Minibinder design against thiamine pyrimidine synthase

The target was thiamine pyrimidine synthase, an enzyme of vitamin B1 biosynthesis. Its site combined helices and loops, offering nonpolar surfaces, exposed backbone groups and scattered charges. All structures and outcomes here were computed rather than measured, so each statement about binding is a prediction drawn from a modeled interface.

Target sequence: MARPDSSPTAVGREALLALLFSSIASTTSVPEMDTIRLGLEWFLNPDHTPLLLAKEHGWLEDAGLNLEVIEPEEHLDAVTAIEEGDMDVAVTEPLHLVEDRAAGRPVVGFTRFLHTNGGVMYRPDAGIERPRDLAGTRLQYPGAPGPGGPAIAGSMVEADGGTYDPDAFTPVDYGFYHTDALVDGEADAATLAFYNFELVEAAHRGLEAEFFALKDWGIPDFCQLVLISTPSRLEERRDAFARLVEVLRRGIDLLHQRPAEARAVYARRTGADLDDEQTDAIFGATLPCFTYDLSMTAQYYEQLEAWMAGRNLIDDRPGKGAYWTNALALPGPGTPSQETAAALR

Starting binder: MSFVERFLDILESQLAYTNYLYDVAKSFEPVLFYKADEIDSEEIEEIFDDFLEALEEIDPDNIDEEELEEIYEDFKERLLERKEEWLEER

Folding the sequences together gives this model.
Amino acid sequence: MARPDSSPTAVGREALLALLFSSIASTTSVPEMDTIRLGLEWFLNPDHTPLLLAKEHGWLEDAGLNLEVIEPEEHLDAVTAIEEGDMDVAVTEPLHLVEDRAAGRPVVGFTRFLHTNGGVMYRPDAGIERPRDLAGTRLQYPGAPGPGGPAIAGSMVEADGGTYDPDAFTPVDYGFYHTDALVDGEADAATLAFYNFELVEAAHRGLEAEFFALKDWGIPDFCQLVLISTPSRLEERRDAFARLVEVLRRGIDLLHQRPAEARAVYARRTGADLDDEQTDAIFGATLPCFTYDLSMTAQYYEQLEAWMAGRNLIDDRPGKGAYWTNALALPGPGTPSQETAAALR
Amino acid sequence: MSFVERFLDILESQLAYTNYLYDVAKSFEPVLFYKADEIDSEEIEEIFDDFLEALEEIDPDNIDEEELEEIYEDFKERLLERKEEWLEER
Repeated sequence: MARPDSSPTAVGREALLALLFSSIASTTSVPEMDTIRLGLEWFLNPDHTPLLLAKEHGWLEDAGLNLEVIEPEEHLDAVTAIEEGDMDVAVTEPLHLVEDRAAGRPVVGFTRFLHTNGGVMYRPDAGIERPRDLAGTRLQYPGAPGPGGPAIAGSMVEADGGTYDPDAFTPVDYGFYHTDALVDGEADAATLAFYNFELVEAAHRGLEAEFFALKDWGIPDFCQLVLISTPSRLEERRDAFARLVEVLRRGIDLLHQRPAEARAVYARRTGADLDDEQTDAIFGATLPCFTYDLSMTAQYYEQLEAWMAGRNLIDDRPGKGAYWTNALALPGPGTPSQETAAALR
Repeated sequence: MSFVERFLDILESQLAYTNYLYDVAKSFEPVLFYKADEIDSEEIEEIFDDFLEALEEIDPDNIDEEELEEIYEDFKERLLERKEEWLEER
């Protein structure tokens, strides 16, 4: 039988144990997650499928990450958003990374995960048969009437024996909707169109669009997707970002090993129609664009910087300060020893 | 542009800008089987198989850097040559 003494002691101990259980339960809840707010470069599309696969398989949670994907509203300034704490990481293209760094903005690229090709897509009925014919046309490009589109199209005209004249184009602002601008008859040509998206989309829209590739006309490649942050945020969040990069690589591997599963996950998580021929074709065209090698190369950025400076897209090349790093972009686990891979660099 | 044209152009670009050719080869290998009807190239598959087999046979405790460089350059050269042949056949 319980004693009265043990009753106060038992009540005190039981109340203390209940308090300890409540306290322990409060302190032993689900482990704290590192939240990463990731701003996309565009609306959610097949280029982001590796991250969707990582979410589907719980690999982000296993890595202690909570990934919040932010689709951009118009005129989003990713570097400012990161500095203000509205984002932690953004997807961008190498051209914008170089521009921001050349302008003295605090930006660093720490991985690339997609490498496609691109160029100028044009209507077949616009009287364009070779790059020289681009001069004098209505040219759609993001940021019109800014200098980016004319620098691309004008460089193609020059490579084809014409005169470089960025004023020779009629700028058309249709945002990032290149195919729509051509289908609607608002432009004769559009840039920069990706191999895996706009060119495929145009074919399924019944537009027999033609295409001049950057690589064929002396323009350096800048058709990658990269992850960026600021140097201070990368230093602060380094371990979390490294785990994100590892999970991204794992998602790319799964996408390549099991493309039918990847397709189904993409459609389910985005609401894309699995039976839509255009959706299927864009997804299939995107498969070879993912890079299991997440590292970046100096040659790539040196060539891009030189072209951009030569076209007055930047005033000074960014120079000796690093604005990209491979510190987080390790080789895949199946790669022959790191010594073997490094010997070839 | 056909899927094959896009595939070969993308592969060429990725080979030009990589630190880890093994990773590139492993990334592309499954695509060959998923899109086999559209690619229609036993030669491309053989080039990939030869490269991956050669790398898997390297002794990690006794790396010959010249041999490794030859393996990598042979892979790149064969793929670019096959792309040129494929384009001429069109």

The binder had 90 residues, and every residue numbered above 100 below belongs to the target. It engaged the site mainly through its first two helices and the loop joining them. Each trial was made from, and compared with, the current lead, initially the starting binder.

1. Val31Asn was predicted to be severely damaging. Val31, in the binder's second helix, had rested against target His256 and Leu287, whereas the variant could not be placed reliably. A polar amide probably suited this partly nonpolar patch poorly, and the change was dropped.

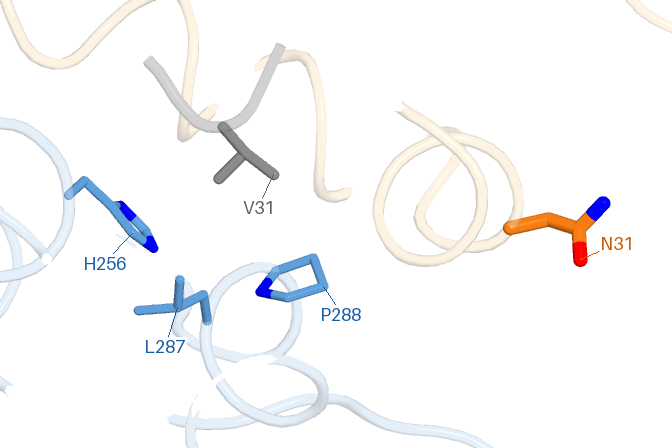
Val31Asn overlaid on the earlier pose near target His256, Leu287 and Pro288, with the old side chain gray, the new one orange and target residues blue. Here and below, any dashes link polar atoms that lie close in one sampled model; only those that persist from model to model count as bonds in the text.

2. Thr18Asn + Asn19Arg + Tyr20Met had a strongly negative predicted effect. All three original loop residues had hydrogen-bonded to target Asp293, the latter two through their backbones. Asn19 had also bonded to Ser295 and the Met296 backbone, while Tyr20 lay against Pro331. No dependable binding mode remained, and no single change could be blamed.

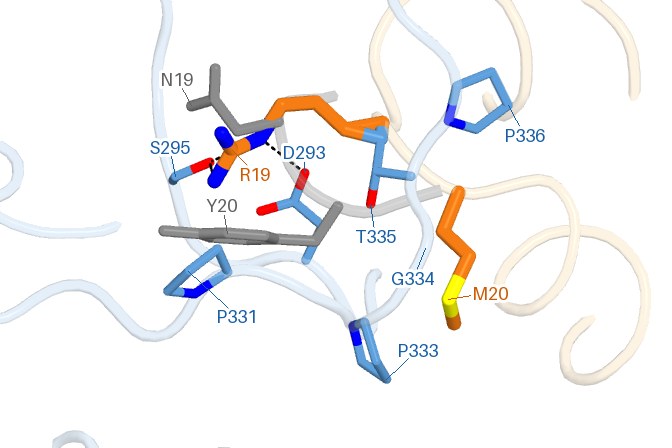
Asn19Arg and Tyr20Met with target Asp293, Ser295 and Pro331.

3. Ser13Gln + Phe28Asp + Tyr72Trp underperformed badly in silico, leaving the binder's position uncertain. Ser13 had hydrogen-bonded to target Asn117, Phe28 had covered Pro288, and Tyr72 had touched Leu344. A carboxylate facing a proline ring was a plausible cause, although either enlarged side chain could have contributed.

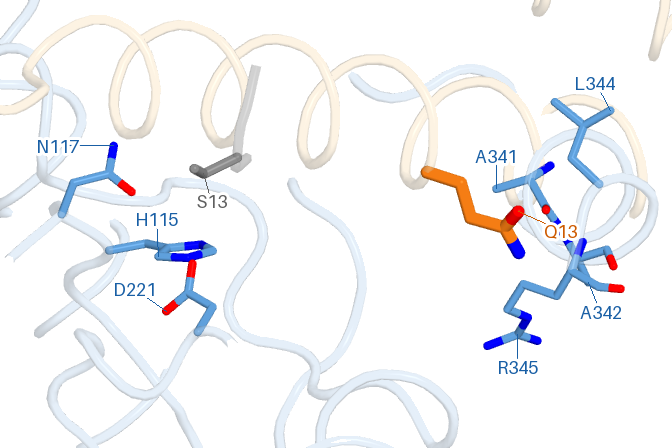
Ser13Gln overlaid on the earlier pose near target His115, Asn117 and Asp221.

4. With Asn19Gln, predicted affinity decreased sharply and no credible complex emerged. Glutamine kept the amide but carried it one methylene farther out. The extra length may have disturbed the shape of the binder loop or its hydrogen bonds to target Asp293, Ser295 and Met296.

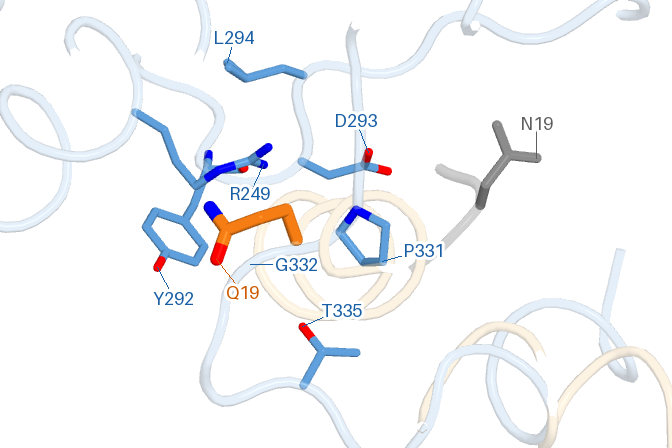
Asn19Gln overlaid on the earlier pose near target Tyr292, Asp293 and Leu294.

5. The Glu12Met variant was predicted to bind far more weakly. Glu12, in the first helix, had formed a salt bridge with target Lys215, which methionine could not reproduce. Because the variant had no reliable placement, the contacts could not show whether the missing charge or the added nonpolar side chain mattered.

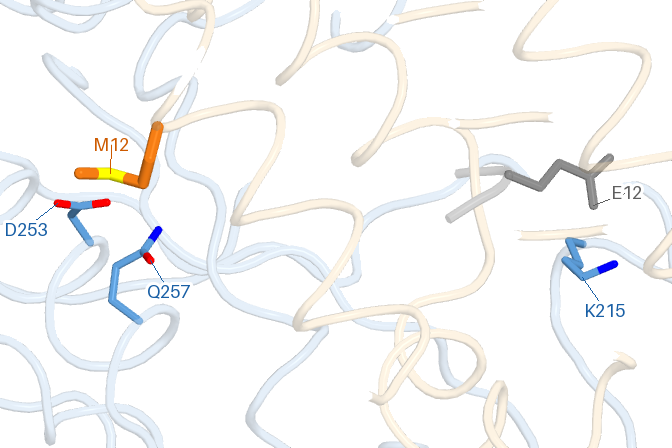
Glu12Met overlaid on the earlier pose, with target Lys215, Asp253 and Gln257.

6. Ile10Thr was predicted to be tolerated. Isoleucine had nestled against target Thr116, Pro288 and Cys289, while the smaller threonine reached only Cys289. Binder residues 22, 23 and 27 also lost contacts. Threonine's similar branched shape may have sufficed, but it offered no gain, and Ile10 was kept.

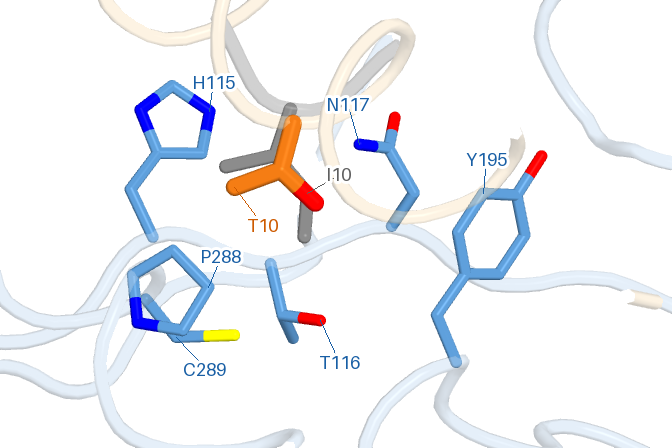
Ile10Thr with target Thr116, Pro288 and Cys289.

7. For Phe3Asn + Gln14Glu + Tyr34Gly, the predicted effect was strongly negative, with no trustworthy pose. Phe3 had lain against target Ala285 and Pro288, and Tyr34 against Pro259 and Leu287. Gln14 had hydrogen-bonded to the backbone of His115, Pro288 and Cys289. Glutamate cannot donate to backbone carbonyls as glutamine can, but removing the aromatic rings may have been equally costly.

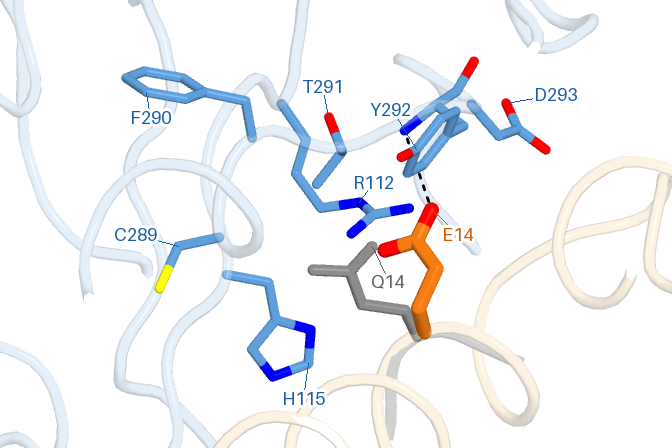
Gln14Glu with target His115, Cys289 and Thr291.

8. Asp23Asn + Ile63Val + Leu68Phe was predicted to be highly damaging. Asp23 had sat against target Tyr292 and the like-charged Asp293, bonding to Thr335 and the Gly332 backbone. Asn23 bonded to the Pro333 backbone instead, and positions 63 and 68 lost their faint contacts. The binder shifted, separating Phe7 from target Pro288. Any relief of charge repulsion apparently failed to compensate.

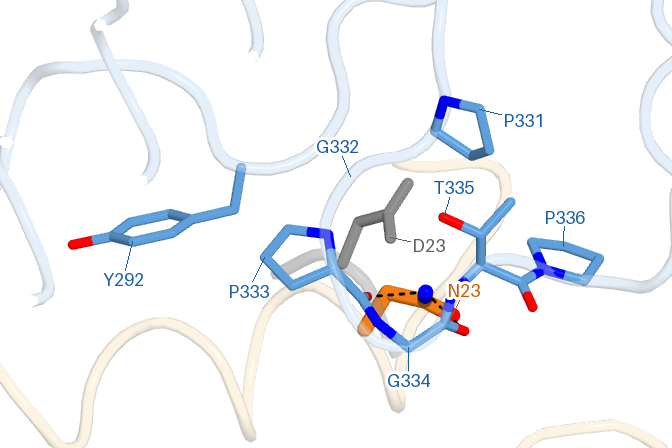
Asp23Asn with target Tyr292, Gly332, Pro333 and Thr335.

9. Phe28Leu + Phe33Ser + Leu79Ile outperformed the current lead in silico. Phe28 had touched only target Pro288, whereas Leu28 also reached His256, suggesting that its flexible aliphatic side chain fitted better. Positions 33 and 79 made no lasting target contact before or after, though indirect effects were possible. Binder Ser13 gained hydrogen bonds to Lys215 and Asp221, Asp9 exchanged its Lys215 salt bridge for a backbone hydrogen bond, and Gln14 lost its bond to His115. The variant became the current lead, carrying all three changes forward.

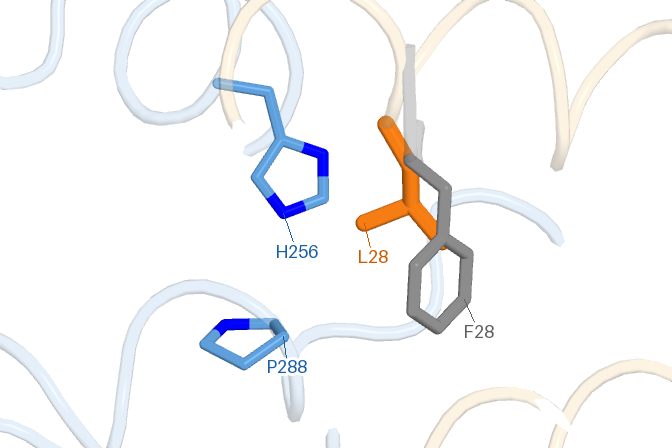
Phe28Leu with target His256 and Pro288.

10. Phe7Tyr + Ile10Thr + Leu28Gln greatly decreased predicted affinity, and no convincing pose was found. All three original side chains had touched target Pro288, and every replacement was more polar. Since Ile10Thr alone had been tolerated in the earlier background, the other changes, or the cumulative loss of nonpolar surface, seemed the likelier cause.

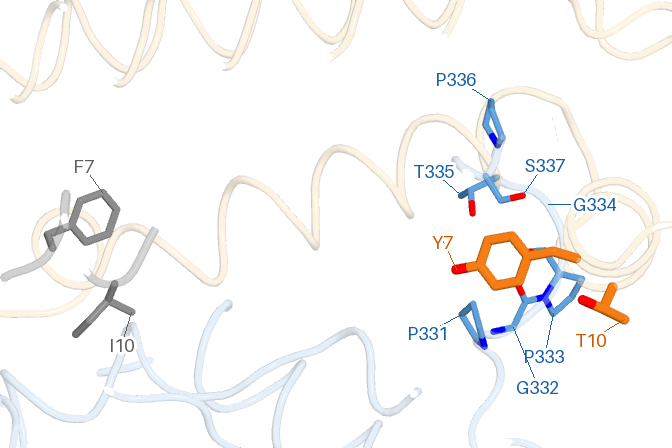
Ile10Thr and Phe7Tyr overlaid on the earlier pose, with target Pro331 through Ser337.

11. Thr18Ser + Tyr34Lys + Glu65Ser was predicted to bind much more weakly. Thr18 had hydrogen-bonded to target Asp293, and Tyr34 had spread across Pro259, Ala260 and Leu287. Neither replacement held a contact, position 65 remained uninvolved, and the binder shifted. Lysine was probably a poor substitute for a ring on that nonpolar surface, although its effect was not isolated.

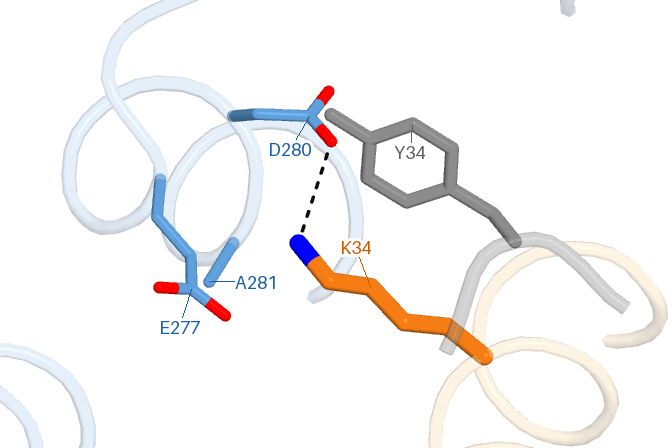
Tyr34Lys with the old binder overlaid on the new pose, showing target Glu277, Asp280 and Ala281.

12. Asn19Val + Leu21Met + Pro30Asn underperformed by a wide margin in silico and yielded no reliable complex. In the current lead, Asn19 only grazed target Asp293 and Thr297, Leu21 had no persistent contact, and Pro30 leaned on Gln257. These sparse contacts explained little. Every replacement of Asn19 had accompanied a large predicted loss, hinting at a role in shaping the loop.

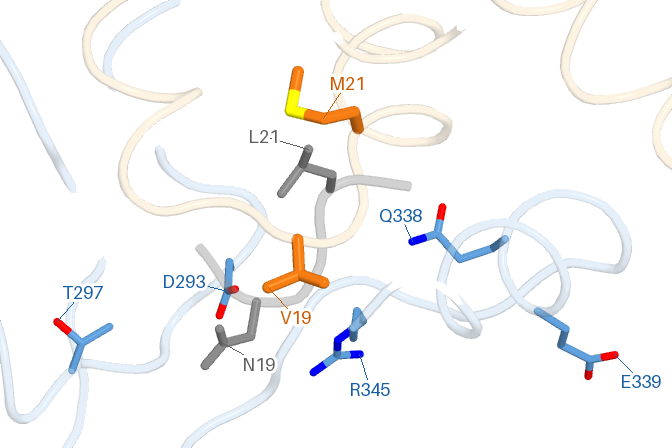
Asn19Val and Leu21Met with target Asp293, Thr297 and Gln338.

13. The predicted effect of Tyr20Asn + Pro30Ser + Leu68Phe was negative. Tyr20 had rested on target Asp293 and Pro331. Asn20 left Pro331 but hydrogen-bonded to Asp293, Thr335 and the Pro333 backbone. Ser30 touched His256 instead of Gln257, and Phe68 lost leucine's marginal contact with Thr340. The binder moved, drawing Ile10 away from target Pro288, so the new hydrogen bonds brought no net benefit.

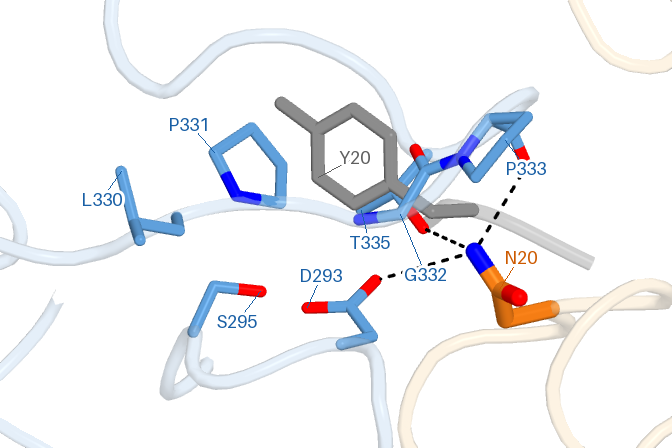
Tyr20Asn with target Asp293, Pro331, Pro333 and Thr335.

14. With Tyr17Glu + Asp23Glu + Leu28Ile, predicted affinity fell steeply and the binder shifted. Glu17 kept the backbone bond to target Arg112 and the contact with Tyr300, and gained a bond to Gln224, but lost tyrosine's contacts with His115, Asp221 and Gln303. Glu23 left Tyr292 and only brushed Thr335, while Ile28 moved from His256 and Pro288 to Tyr292. Placing a carboxylate near Asp221 may have compounded these losses.

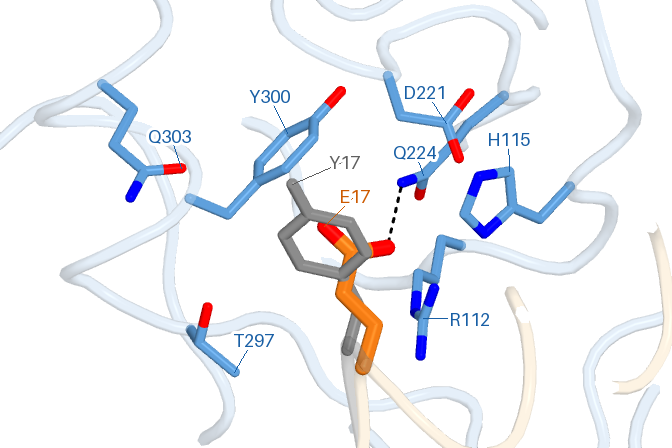
Tyr17Glu with target Arg112, His115, Asp221, Gln224 and Tyr300.

15. Arg6Gln + Glu12Gly + Thr18Asn was predicted to be tolerated, without an advantage, and was not kept. Gln6 lay against target Tyr195 as arginine had. Gly12 gave up the Lys215 salt bridge, and Asn18 lost the hydrogen bond to Asp293. Neither interaction therefore appeared essential in this background, suggesting that the Glu12Met result reflected more than a missing charge.

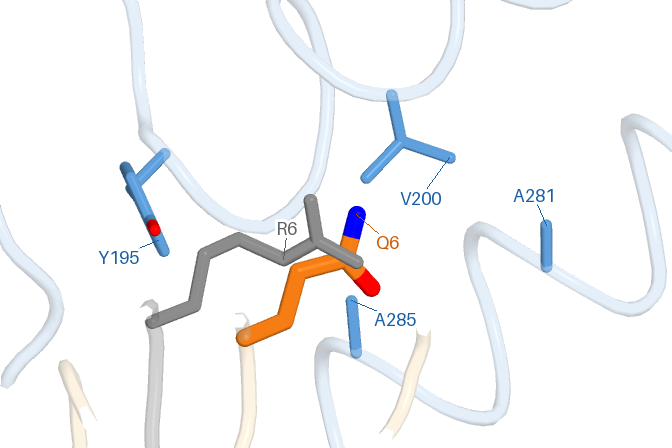
Arg6Gln with target Tyr195 and Val200.

16. Asp49Glu was predicted to be advantageous and was carried into the current lead. Neither residue at this position in the third helix made sustained target contact, and the only gain was between binder Asp23 and target Pro333. Glutamate favors helices more than aspartate does and may have steadied the fold, but the contacts did not establish a cause.

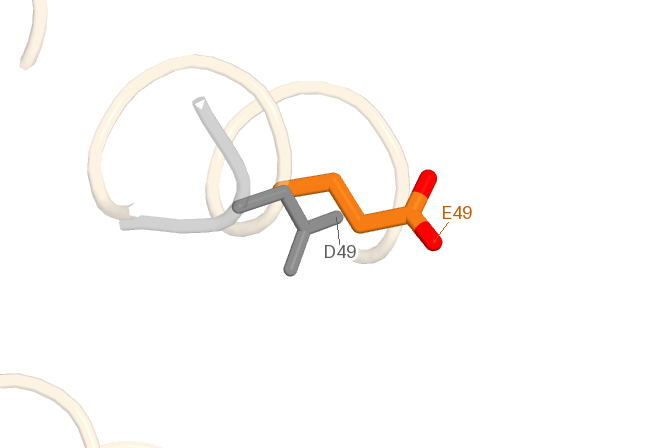
Asp49Glu, with no target residue near enough to be drawn.

The best design combined Phe28Leu + Phe33Ser + Leu79Ile with Asp49Glu. It far outperformed the starting binder in silico, and its interface was predicted with confidence.

Final binder: MSFVERFLDILESQLAYTNYLYDVAKSLEPVLSYKADEIDSEEIEEIFEDFLEALEEIDPDNIDEEELEEIYEDFKERILERKEEWLEER

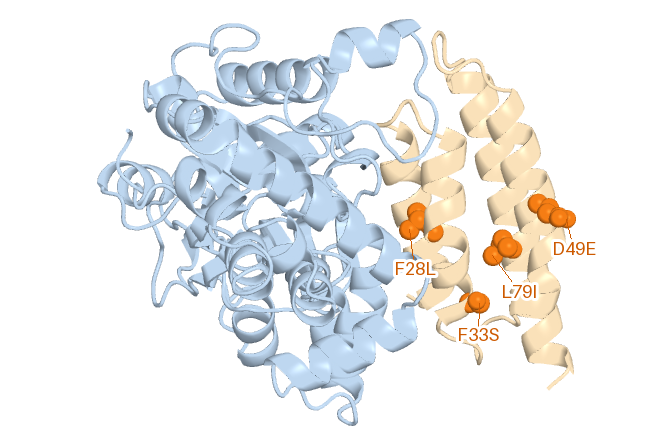
The final complex, with the target pale blue, the binder pale orange and side chains that differ from the start shown as orange spheres.

Overall, the predictions favored nonpolar coverage of the target surface around His256, Pro259, Leu287 and Pro288. Binder Phe7, Ile10, Leu28, Val31 and Tyr34 supplied it, with Phe3 alongside at Gly284. Apart from threonine at position 10, polar or charged replacements here appeared only in variants with large predicted losses, though only Val31Asn was tested alone.

Beside that patch, the favored designs kept a small hydrogen-bonding residue at binder position 13, an amide at 14 facing the target backbone from Pro288 to Phe290, and an aromatic ring at 17 against His115 and Tyr300. They also retained Asn19, Tyr20 and Asp23 near the target loops bearing Asp293 and Pro333. Positions 6, 12 and 18 allowed some variation, although methionine at 12 was disfavored. The predictions argued against lengthening Asn19 or trading close nonpolar fit for extra hydrogen bonds, and they favored the helix-compatible Glu49 away from the interface.